A nanobody against a bacterial PIN domain protein

The target is a bacterial protein that contains a PIN domain and is predicted to bind nucleic acids. The site the nanobody faces is mostly helical, with hydrophobic side chains lying among basic and acidic ones.

Target sequence: MSGNPGRCFLDTNIWLYAFITGQDPRKTREAKHLLATAREIVLSTQVINEMCVNLLRKAIFTEREIRELIEDLYDAYLVVELDRAIHLKASELRERAQFSFWDSTIVANALLSGAPILYSEDMQDGYVVEGKTTIVNPFK

Starting nanobody sequence: QLQLVESGGGLVQAGGSLRLSCTASGSTYMMGWFRQGPGKEREFVAVIDVETGDTYYVDSVKGRFTISRDNAKNTLYLQMNSLKSEDTAVYYCAATTPRRPVKWYWGKGTRVTVSS

Modelled complex:
């Protein structure tokens, strides 16, 4: 089963490049393009938390703006949670591959959401998870 | 709340041209045109990054459609040339704002009909 072919999962750095525009213009362009053109975007509550930490620490967003961002993310996209199935799948993935603890939970969320593509800068570009989800670095 | 007002739709013969316009009521971050044809899902047509001027197009319109923006008028344009029957759709202006970069605001849409 190919899952939902128009669906893609966006890892944290994709979002941060789109929102923090002065650091790397090319990566900002690619991230904005994905956000504008992808048919169905998925992210997890872990990705939301990581976004919030980064945006607050860099003083890019105030807490009021963070609350607005959270509401907007839930309204616009499919937000998936870290549950029992994700914990167990992440453990299996760490056993079989060289994922860090927190990367494995992101990969598990992407896989079990049915996304055929996980966009991520920091994981192994081209790796195919269980024959179903391909990790793609959109900046390479 | 950002408001978007489209105009310029209509009936045109295949091979013809139309120009769509969209005026925004406030500051924008990304702006673009999307379309929904009969019995189809809404699809991306063209987007412009307001800050950089970078443009992006769906493959089916490359070379035929041009997105542009007049900063002074806060107006987005879509020049549609060499129109085909498959371009028949309701065209929507859409935009985000700098502080709400993932909240898309939508216009009411303007209908484009391409007849043979």

All structures and effects on binding described here come from computation, and none has been measured. Residues are numbered sequentially along each chain, not by an antibody convention. Each mutant is built from and compared with the current lead, initially the starting nanobody.

The first mutant changes P to W at position 101 and V to F at position 102. Both original residues touch target F19, and V102 also meets target D72, L73 and Y77. The pair is predicted to be harmful. The new rings reach further, W101 to target A18 and L35 and F102 to target W15 and L69, but binder Y29 loses its hydrogen bond to the target A18 backbone and binder R99 its salt bridge to target E65. The combined bulk may displace these polar neighbors.

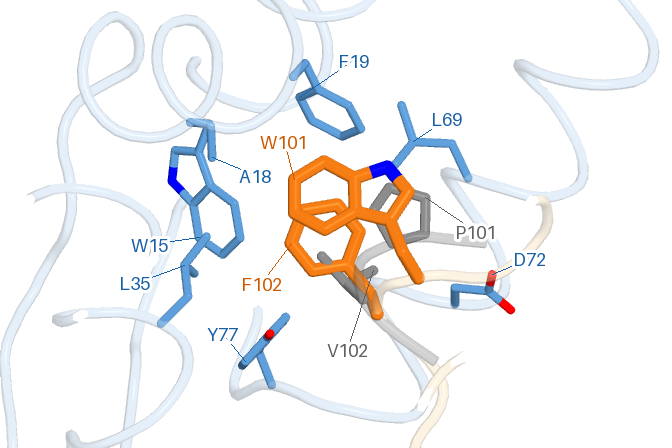
P to W at position 101 and V to F at position 102 near target W15, F19, L35 and Y77, with old side chains gray, new ones orange and target residues blue. In every panel, a dashed line is a polar contact in that particular model; only those that persist from model to model count as bonds in the text.

The next changes M to E at position 30, which rests against target K32, and R to Q at position 99, which pairs with target E65. This is predicted to be strongly deleterious, and no reliable bound arrangement emerges. Burying an acid or removing a salt bridge could each be costly, but their effects cannot be separated.

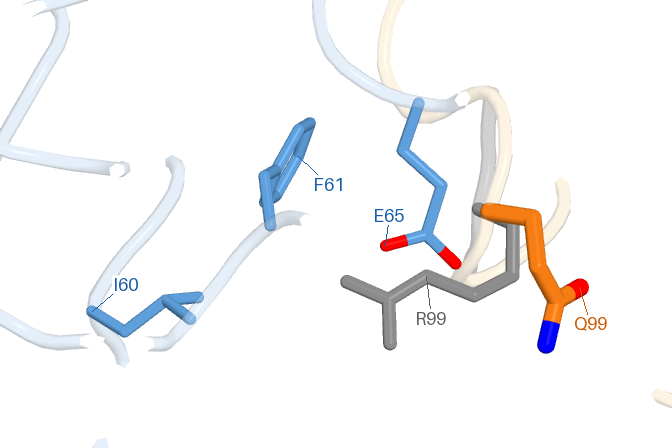
R to Q at position 99, beside target I60, F61 and E65.

Binder D49 forms a salt bridge with target K32. Changing D to Q at position 49 is predicted to be very harmful, and the nanobody cannot be placed with confidence. A longer, uncharged amide is probably a poor partner for the lysine.

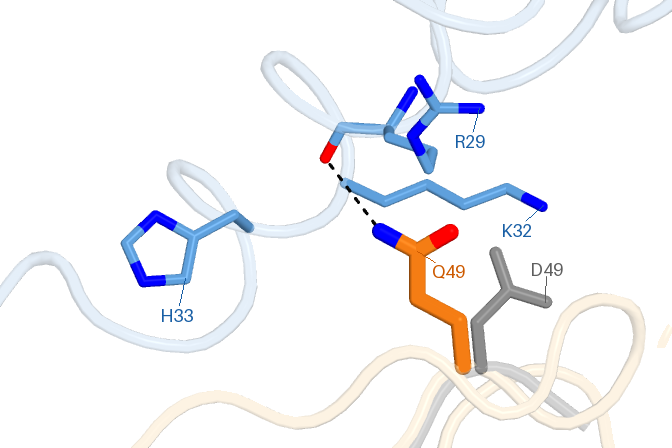
D to Q at position 49, with target R29, K32 and H33.

R to H at position 100 replaces a side chain that lies against target E68 and pairs with target D72. The substitution is predicted to be neutral and is not kept. Histidine touches both acids and hydrogen bonds to D72, perhaps offsetting the lost charge pair, although the bridge from binder R99 to target E65 and the contact of binder K103 with D72 also disappear.

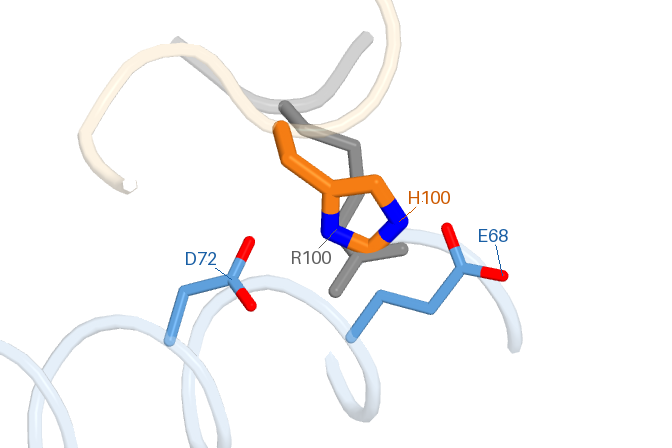
R to H at position 100, next to target E68 and D72.

M to F at position 30 exchanges a flexible side chain, touching only target K32, for an aromatic one. This is predicted to be beneficial, and the mutant becomes the current lead. F30 covers target L35 and A36 as well as K32, while binder E51 gains a salt bridge to K32 and binder Y56 reaches A36. The flat ring seems to fit the nonpolar face of this helix more fully.

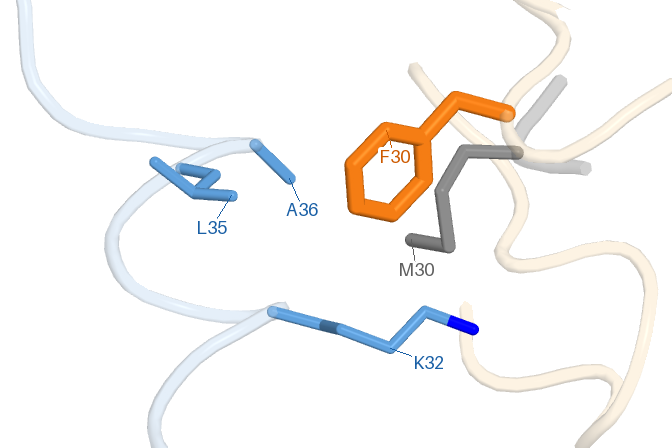
M to F at position 30, with target K32, L35 and A36.

Another mutant combines R to T at position 99 with R to H at position 100. In the current lead, R99 bonds to the target I60 backbone and pairs with target E65, while R100 meets target E68 and D72. The combination is predicted to be deleterious. H100 again hydrogen bonds to D72, but T99 finds no lasting partner. Since H100 alone is tolerated in the earlier background, the short, uncharged threonine is the likelier cause.

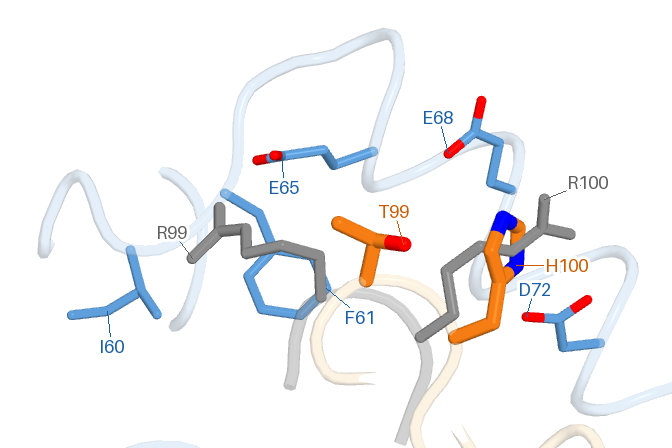
R to T at position 99 and R to H at position 100, near target I60, E65, E68 and D72.

Binder P101 sits against target F19. The substitution of P to F at position 101 is predicted to be harmful. The ring adds contacts with target A18 and K32, but the nanobody shifts, separating binder Y29 from the A18 backbone and binder F30 from target L35, and breaking the bridge from binder D49 to K32. The ring apparently makes room for itself at their expense.

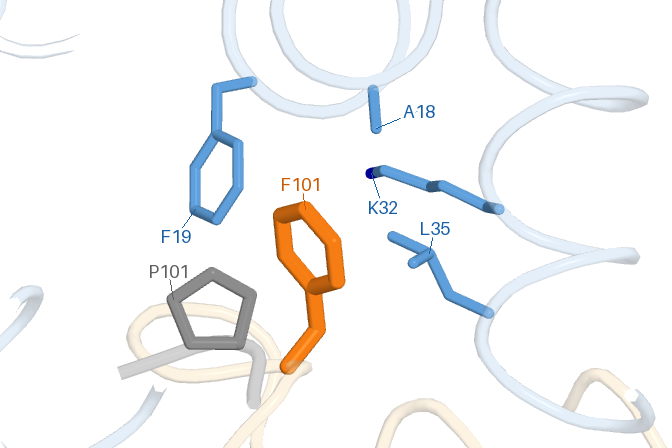
P to F at position 101, among target A18, F19, K32 and L35.

K to H at position 103 alters a residue that leans on target D72. It is predicted to be helpful and joins F30 in the current lead. Histidine keeps the same partner, while binder Y56 gains a hydrogen bond to target H33 and binder R100 leaves target E68. The local contacts do not explain the gain, which may be indirect.

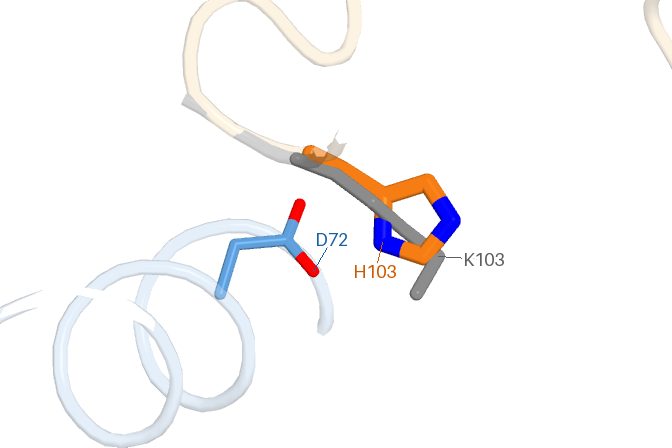
K to H at position 103, beside target D72.

Next come T to Y at position 52 and R to K at position 99. T52 touches target R29, and R99 engages target I60, F61 and E65. Together they are predicted to be beneficial, and both enter the current lead. Y52 spreads over target P25, T28 and R29, while K99 preserves the backbone hydrogen bond and salt bridge and lies against F61 and E65. The broader tyrosine surface is a plausible reason, though neither substitution is tested alone.

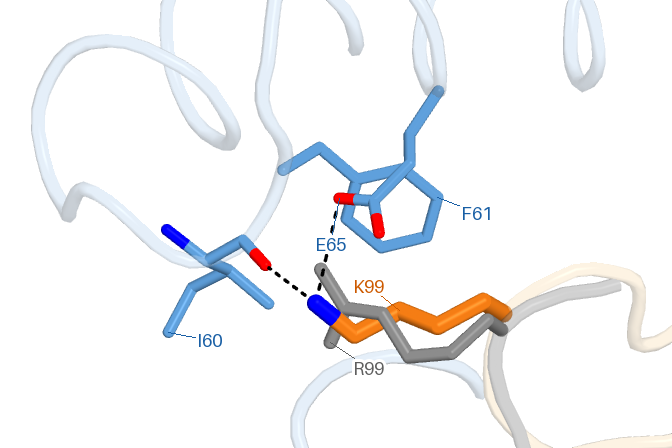
R to K at position 99, with target I60, F61 and E65.

P to L at position 101 puts a branched aliphatic chain where proline meets target F19. The change is predicted to be harmless, but offers no advantage and is not retained. Leucine adds target A18, while binder V102 trades target F19 for A76 and binder Y52 rearranges its contacts. Gains and losses appear to cancel, and leucine may be easier to accommodate than an aromatic ring.

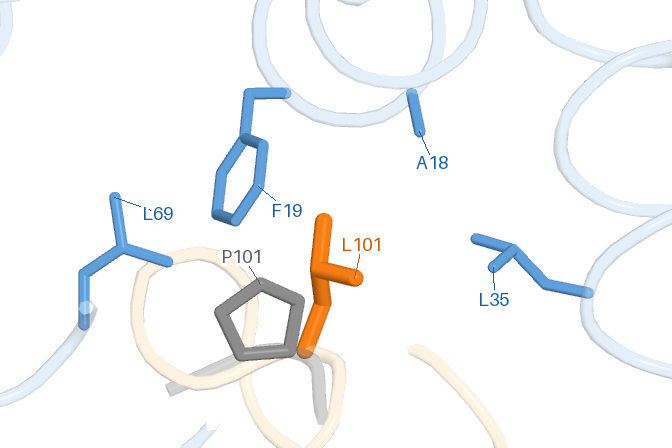
P to L at position 101, near target A18, F19, L35 and L69.

Binder D54 forms a salt bridge with target R29. D to Y at position 54 is predicted to be deleterious. Tyrosine still lies against the arginine, and binder E51 picks up target T21, but this packing seems a poor replacement for complementary charge.

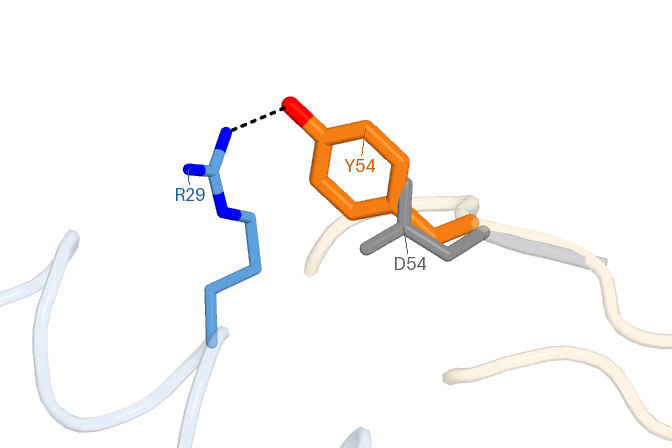
D to Y at position 54, facing target R29.

Y to D at position 29 replaces a binder residue that hydrogen bonds to the target A18 backbone and rests on target K32. The mutant is predicted to be harmful. Aspartate forms a salt bridge with K32, but the backbone bond is gone, binder F30 loses target L35 and binder Y52 loses target P25. With binder D49 already serving that lysine, another acid probably adds less than the tyrosine supplies.

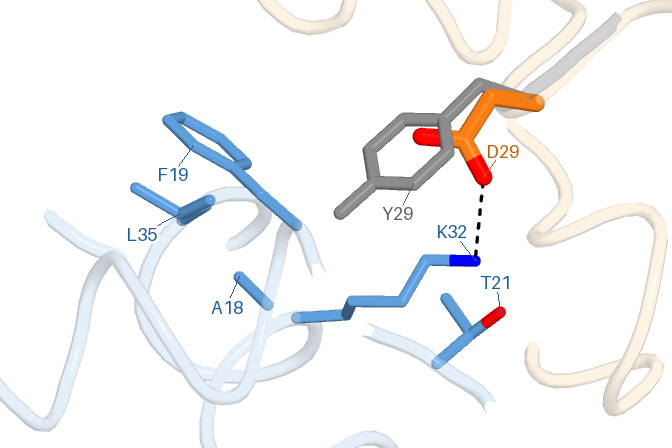
Y to D at position 29, with target A18, F19, T21, K32 and L35.

D to S at position 49 and D to E at position 54 alter the acids paired with target K32 and R29, respectively. This combination is predicted to be deleterious. E54 keeps its salt bridge, whereas S49 offers K32 only a hydrogen bond, and binder Y29 and Y52 make new contacts with that lysine. Loss of charge at position 49 would fit the earlier glutamine result, but the longer glutamate may contribute too.

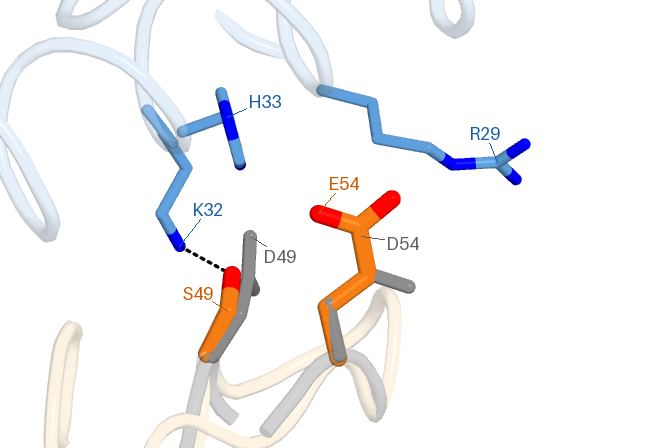
D to S at position 49 and D to E at position 54, beside target R29, K32 and H33.

Binder F30 lies across target K32, L35 and A36. Changing F to I at position 30 is predicted to be harmful. Isoleucine makes no persistent contact, and binder Y56 loses its bond to target H33, although binder E51 gains target T21 and K32. Hydrophobicity alone seems insufficient, since the shorter, branched chain presumably cannot reach the helix.

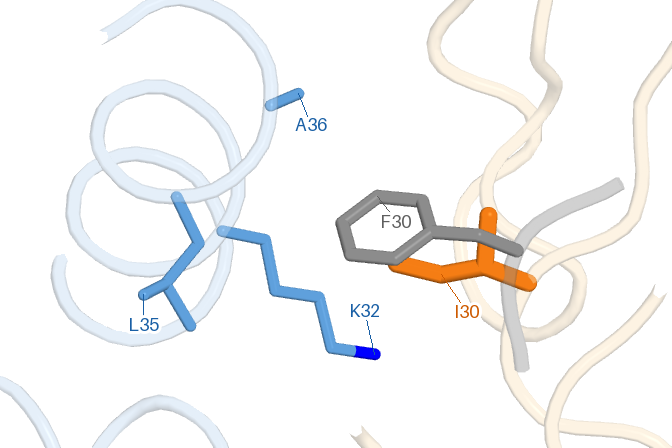
F to I at position 30, opposite target K32, L35 and A36.

Y to W at position 52 enlarges the ring that covers target P25, T28 and R29. It is predicted to be neutral, so tyrosine stays. Tryptophan keeps those partners and adds target K32, suggesting that tyrosine already covers the useful surface.

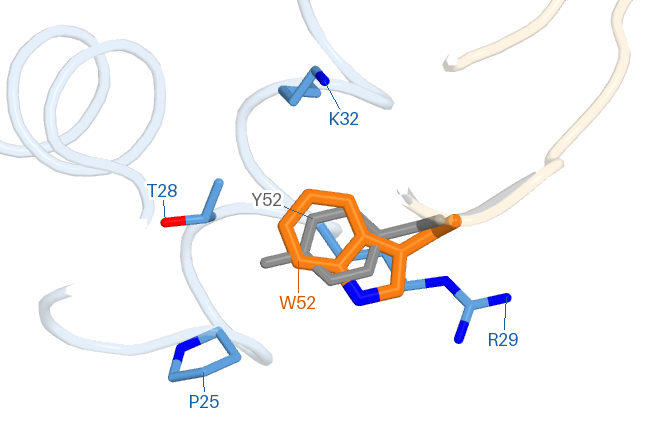
Y to W at position 52, with target P25, T28, R29 and K32.

The best design overall carries M to F at position 30, T to Y at position 52, R to K at position 99 and K to H at position 103. It is predicted to be a large improvement on the start, and its interface is modelled with confidence.

Final nanobody sequence: QLQLVESGGGLVQAGGSLRLSCTASGSTYFMGWFRQGPGKEREFVAVIDVEYGDTYYVDSVKGRFTISRDNAKNTLYLQMNSLKSEDTAVYYCAATTPKRPVHWYWGKGTRVTVSS

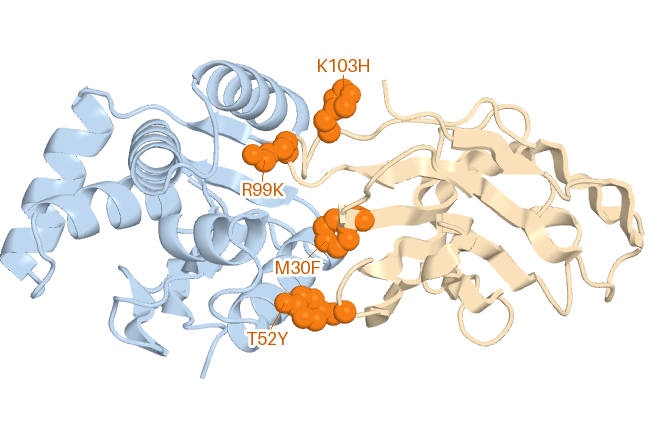
The final complex, with the target pale blue, the nanobody pale orange and side chains that differ from the start as orange spheres.

Against this target, the predictions favor aromatic packing combined with matched charges. On the basic side, binder F30 covers target K32, L35 and A36, tyrosine or tryptophan at position 52 covers target P25, T28 and R29, and binder Y29 and Y56 hydrogen bond to the target A18 backbone and H33, respectively. Aspartates at binder positions 49 and 54 are the preferred partners for target K32 and R29. On the acidic side, the favored binder residues are a long cation at 99 for target E65 and the I60 backbone, and arginine or histidine at 100 with histidine at 103 for target D72.

Between these regions, modest nonpolar side chains, proline or leucine at binder position 101 and valine at 102, suit the patch around target F19. The predictions discourage aromatic bulk there, removing the charges at binder positions 49, 54 and 99, and shortening the residues at 29 and 30. Added contacts tend not to pay when they displace the hydrogen bonds and salt bridges already in place.